# Tuning a miniprotein against a fungal ubiquitin family protein

The target, a ubiquitin family protein from Agaricomycetes, or possibly one domain of it: MCTNPPPTELSPPPSPVPGTADAFRPALAQNAFKPQTSVALTIEEAPLYLDASLLELGLDTEARTSFITYWLPAMLEHQQILLSFLPQSAYEAAAPLSVDPKPDVVTRVFMIFRGPDAAEWASGVWEPRETRSAQFWRDVVGVPRQEQQQDGSLFRVLEWGGMEVKI

The 72-residue starting binder: QPYEYQRVITFDLGGSRIKIELIDSTSSEVKIRLTIVDGDEEEEEDEIVPLDSAFFPGVLAEGKSYKVIVIE

Modelled complex:
């Protein structure tokens, strides 16, 4: 570690603005699924897993119900899915949200999913739901503290959504 | 297109809620569903707006204006 040579690139871009260096790119969305930041689910696991994860990410009952009702039919076309929630910074860079006056709290939750093929599923490289807890997703996404998300005296904005990557 | 997506944006303040759903889009415009909840009353309407359009939800109290940018 301490013996690394001098950096090979000393003129990287200026300190990255949060969310600009790793912007999510919809046209390359299949490349956004990585073992480090994705979960592998059977379709039987998906409804309860989604509900628990979205709850911890800050969605209220109406939003979780609407989210799952919207997406579950598309997920049911598969026996298994790969699923990820995007970091807020990556999503903000791809889809800027401008609200004026500035909100006190902004929560942005965006899911991507796709159906793996049989070889990909059998490879064993993807993490099961047991290693991708709802707390894991709070950390990956970087949502505001729950106390702020739940404070009705604050001006709060919640964006939630998703994308199915079809190949 | 190799994908399908949905976006929903909710604004909450003091028991009032505005919800903006992205329900269809083209290369130049989007169709949104605007839902306004104030206490037990709920109103809903659909609008078609240009991409990158600003619009202001007029139902939040205190005369505040909001600009929302919808980007494909």
């Amino acid at each position: 570690m301490c013996t690394n040579p001098p950096p090979t690139e000393l003129s990287p871009p200026p300190s990255p603005v949060p969310g600009t260096a790793d912007a999510f790119r919809p046209a390359l969305a299949q490349n956004a699924f990585k073992p480090q930041t994705s979960v592998a689910l059977t379709i039987e696991e998906a409804p309860l897993y989604l509900d628990a994860s979205l709850l911890e990410l800050g969605l209220d009952t109406e939003a979780r119900t609407s989210f799952i009702t919207y997406w579950l039919p598309a997920m049911l076309e598969h026996q298994q899915i790969l699923l990820s929630f995007l970091p807020q910074s990556a999503y903000e860079a791809a889809a800027p949200l401008s609200v004026d006056p500035k909100p006190d709290v902004v929560t942005r939750v965006f899911m991507i999913f796709r159906g793996p093929d049989a070889a990909e599923w059998a490879s064993g490289v993807w993490e099961p739901r047991e290693t991708r807890s709802a707390q894991f997703w709070r950390d990956v996404v970087g949502v505001p503290r729950q106390e702020q998300q739940q404070d009705g005296s604050l001006f709060r904005v919640l964006e939630w959504g998703g994308m199915e990557v079809k190949i | 297109q190799p994908y399908e997506y949905q976006r929903v944006i909710t604004f909450d303040l003091g028991g009032s809620r505005i919800k903006i759903e992205l329900i269809d889009s083209t290369s130049s415009e989007v169709k949104i569903r605007l839902t306004i909840v104030d206490g037990d009353e709920e109103e809903e309407e659909d609008e078609i707006v240009p991409l990158d359009s600003a619009f202001f939800p007029g139902v939040l109290a205190e005369g505040k204006s909001y600009k929302v940018i919808v980007i494909e």

The site centers on the target's strand R156–E164, with residues P96–P101 to one side and a helix bearing E62, Y70 and W71 to the other. All structures and binding effects here are computed, not measured. Each trial modifies the incumbent, the best design so far.

## The paired strand

The first trial is F11Q. Next to the incumbent, this variant is predicted to bind far worse. Binder F11 packs against target V99, F155 and V157, whereas the glutamine variant has no reliable pose. A polar amide is probably a poor replacement for a ring in this hydrophobic patch.

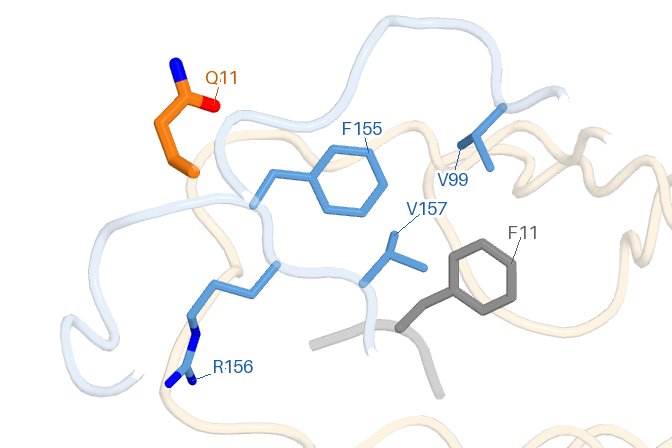
F11Q near target V99, F155 and V157, with the old side chain gray, the new one orange and target residues blue. Only one of the repeated predictions is pictured each time, with dashes for its possible hydrogen bonds; the discussion ignores those that don't recur across predictions.

With T10D introduced, predicted affinity falls steeply. Binder T10 makes a backbone hydrogen bond with target L158, and the variant cannot be placed with confidence. Aspartate suits strands less well than threonine and brings negative charge near target E62, either of which could matter.

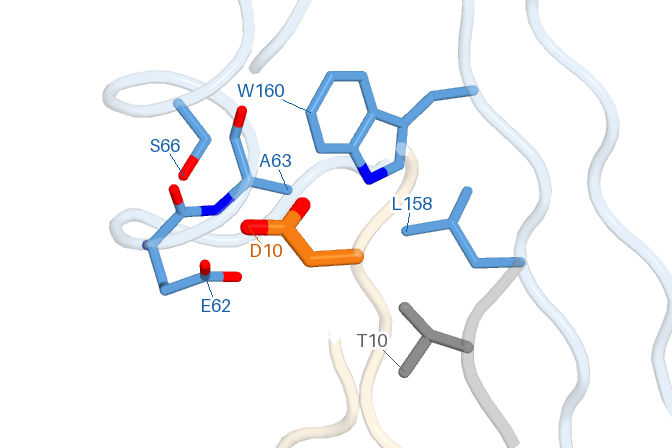
T10D beside target E62, L158 and W160.

D12E sharply reduces modelled binding. Binder D12 pairs through its backbone with target R156, but the glutamate variant finds no dependable pose. The charge is unchanged, and the contacts do not explain why one extra methylene costs so much.

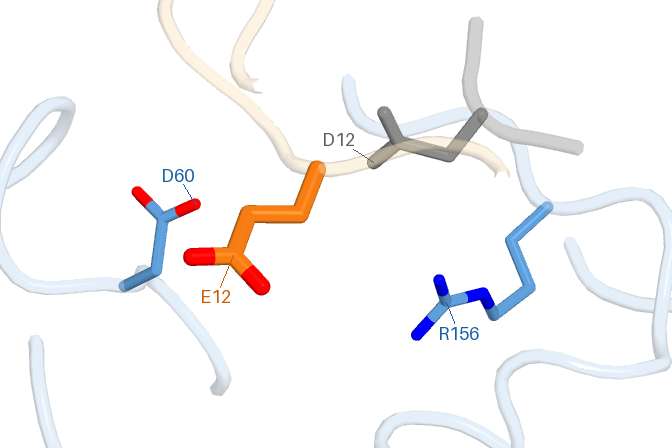
D12E with target D60 and R156.

## The two flanks of the paired strand

K64R with S65P, against the incumbent: far weaker in the prediction. In the binder's sixth strand, K64 has no stable target contact and S65 only grazes target D100 and P101. The variant's pose is uncertain. Proline may distort the strand, but the two effects cannot be separated.

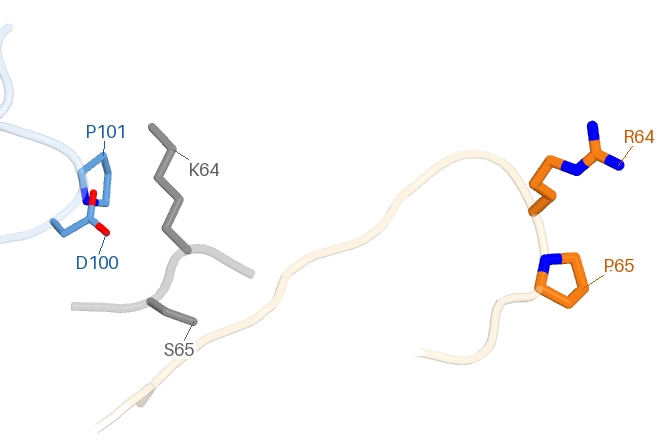
K64R and S65P near target D100 and P101.

Versus the incumbent, D12W is predicted to bind about equally well. The tryptophan keeps the backbone bond to target R156 and adds packing on R156 and L158, while binder R17 loses its salt bridge to target D60. Gain and loss may cancel, and the starting design remains the incumbent.

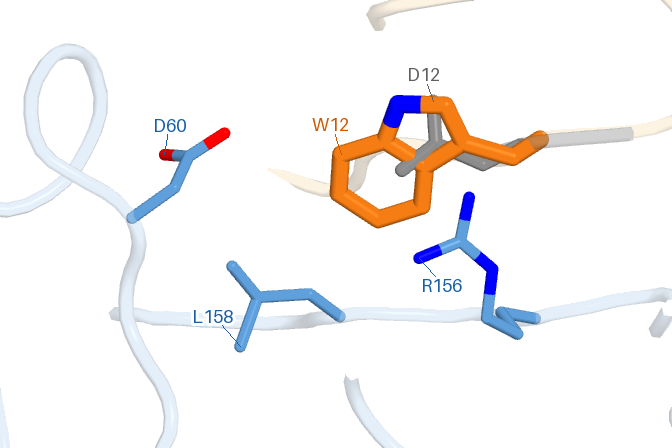
D12W alongside target D60, R156 and L158.

The variant combining D12Q and S65P binds far worse, by the model's estimate. No trustworthy pose replaces the original, in which binder D12 bonds to target R156. Both S65P variants fare badly, but proline is never tested alone, and D12Q could do harm itself.

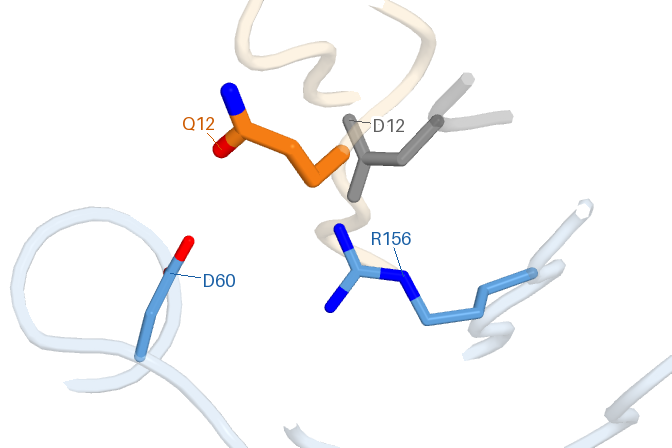
D12Q near target D60 and R156.

Next to the incumbent, V68P is expected to bind much less well. Binder V68 only brushes target L97 and S98, yet the variant has no convincing placement. Proline lacks an amide hydrogen and restricts the backbone, so it plausibly disrupts the sixth strand.

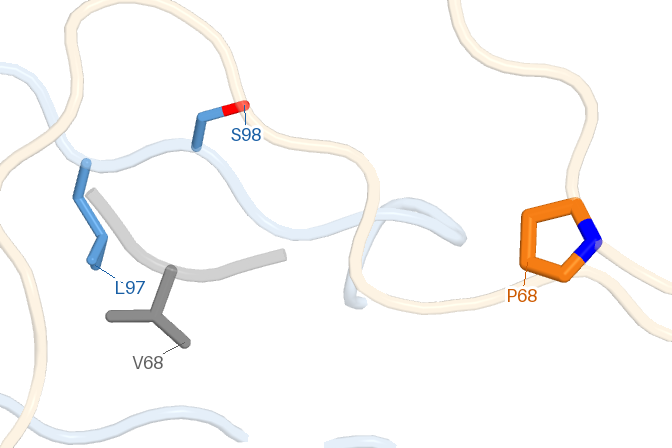
V68P beside target L97 and S98.

With E4P introduced, computed affinity drops steeply. Binder E4, in the N-terminal loop, makes a backbone hydrogen bond with target E164 despite their like charges. Proline removes that repulsion, but the pose becomes unreliable, perhaps because its ring forces an unsuitable backbone shape.

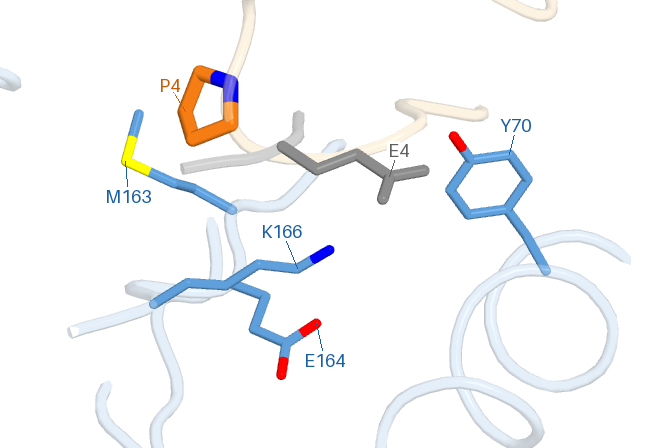
E4P among target Y70, M163 and E164.

## Around target F155

Y66N greatly weakens predicted binding. Binder Y66 rests on target P101 and F155, and the asparagine variant has no well-defined pose. A short polar side chain probably cannot cover this nonpolar surface.

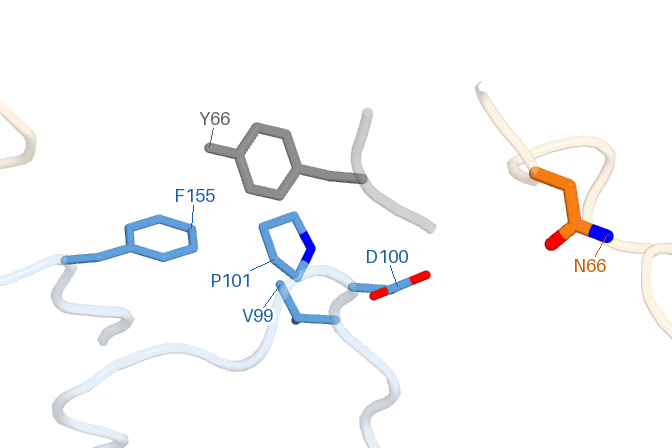
Y66N with target V99, P101 and F155.

L60K against the incumbent: far weaker, as modelled. Binder L60, in the fifth strand, has no persistent target contact, so no lost contact explains the variant's uncertain pose. Lysine might disturb the binder's own packing or sit poorly near target F155.

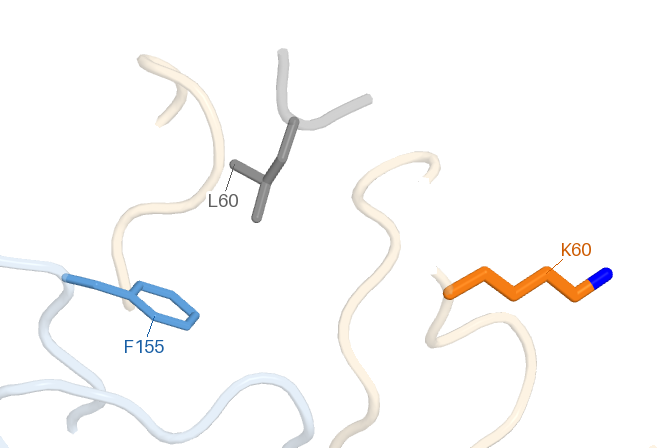
L60K near target F155.

## The binder's termini and sixth strand

Versus the incumbent, I71V is predicted to bind better. In the C-terminal loop, valine packs on target P96 just as isoleucine does, while binder L13 loses its contact with target F155. The smaller side chain may fit more comfortably, though the contacts show no clear cause. This variant becomes the incumbent.

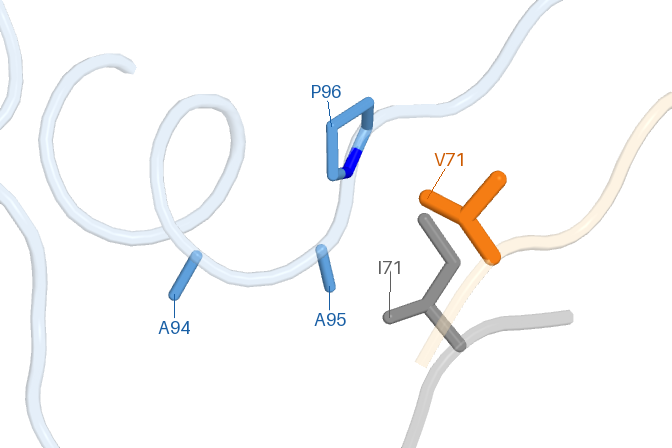
I71V beside target A94, A95 and P96.

The variant carrying E4K and Y66L binds better still, according to the model. In the incumbent, binder E4 now only skims the target, whereas K4 packs on target Y70 and W71 and makes the backbone bond with E164. Lysine's long chain can lie against aromatic rings, and its charge suits an acidic neighbor. Binder L66 keeps tyrosine's contact with target F155, while binder K64 takes over target P101. Neither substitution can be credited alone, and both are carried forward.

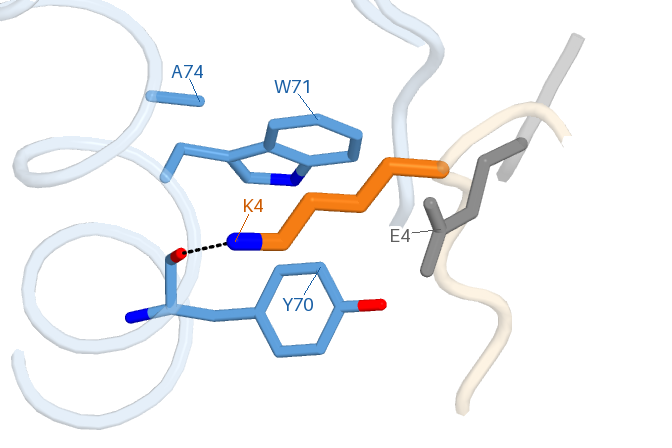
E4K with target Y70, W71 and A74.

Next to this new incumbent, E72N is predicted to bind more strongly. Neither residue at the binder's last position has a lasting target contact, although binder K64 gains packing on target F155. Removing a negative charge may help indirectly, but the cause is unclear. N72 is kept.

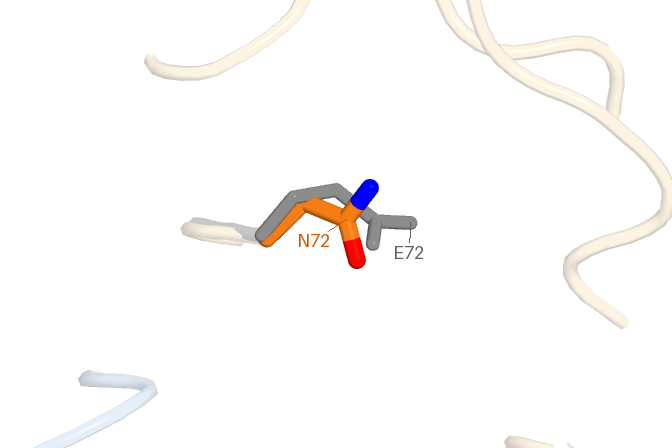
E72N, with no target residue close enough to be drawn.

With L66F and I69D introduced, modelled affinity falls. Binder F66 makes a backbone bond with target D100 but gives up leucine's packing on F155. Binder I69 both packs on target S98 and bonds to its backbone, whereas D69 only brushes S98 and P96. Binder I9 also loses its packing on target L97, and binder V71 its backbone bond with target P96. Aspartate may loosen this strand pairing, though L66F could share the blame. Neither is kept.

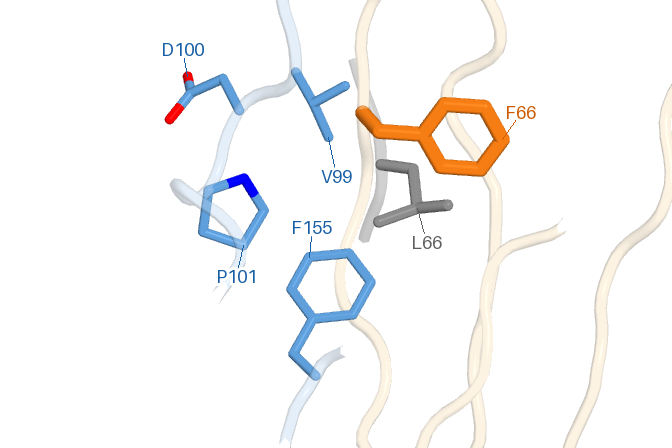
L66F near target V99, D100, P101 and F155.

V70I boosts predicted binding. Like the valine, binder I70 makes only glancing contact with target P96 and L97, but binder K67 gains packing on target D100. The extra methyl group may help seat the sixth strand while retaining the β-branching that strands favor. This variant becomes the incumbent.

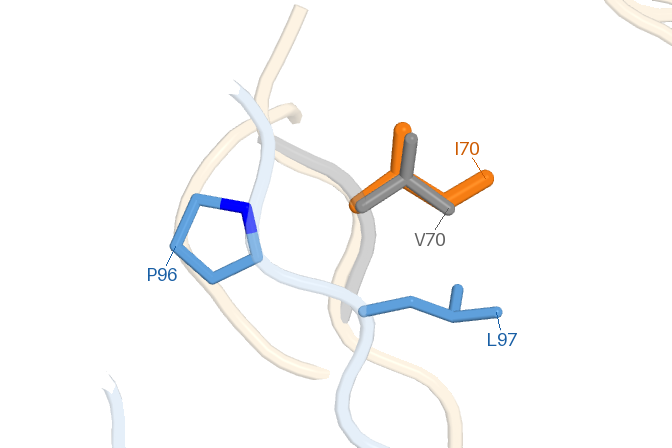
V70I beside target P96 and L97.

## The ends of the paired strand

Y5R with G14F, against the incumbent: far weaker in the calculation. Binder Y5 packs on target M163 and hydrogen bonds through its backbone to target Y70, while G14, in a loop, pairs with the backbone of target G152. The variant has no credible pose. Arginine may replace the ring poorly, or phenylalanine may crowd a turn that needs glycine. The trial cannot tell these apart, and the incumbent stands.

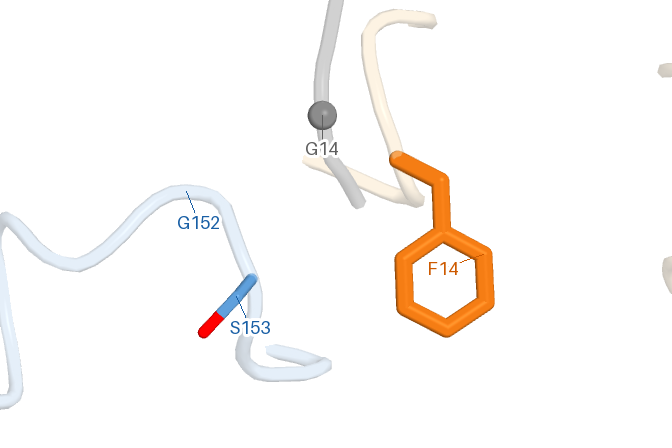
G14F near target G152 and S153.

## The resulting complex

The best design carries E4K, Y66L, V70I, I71V and E72N. Its modelled interface is confident, and it is predicted to bind far better than the start.

Its sequence: QPYKYQRVITFDLGGSRIKIELIDSTSSEVKIRLTIVDGDEEEEEDEIVPLDSAFFPGVLAEGKSLKVIIVN

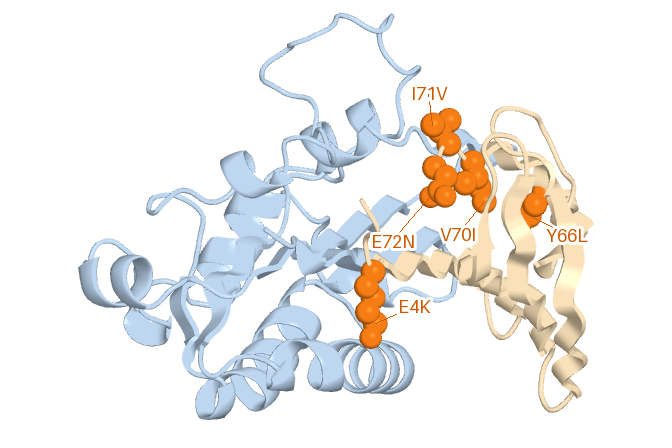
The whole final complex, with the target pale blue, the binder pale orange and side chains that differ from the start as orange spheres.

## What this target wants

The predictions favor a binder strand whose backbone pairs with target E164, G162, W160, L158 and R156 through positions 4, 6, 8, 10 and 12. A second stretch, at binder positions 67, 69 and 71, pairs with target D100, S98 and P96.

Between them, the models favor hydrophobic cover for target V99, F155 and V157: phenylalanine at binder position 11, and leucine at 60 and 66. Threonine suits binder position 10, aspartate or tryptophan suits 12, and β-branched nonpolar residues suit 69–71. Lysine at 4 and neutral asparagine at 72 complete the preferred design. Binder R7 forms a modelled salt bridge with target E159, as do binder R17 and K19 with target E62, though these positions are not varied.

The predictions argue against polar replacements at binder positions 11, 60 and 66, aspartate at 10, glutamate at 12, and proline at 4 or 68. Proline at 65, aspartate at 69 and phenylalanine at 14 are also suspect, but appear only alongside other substitutions.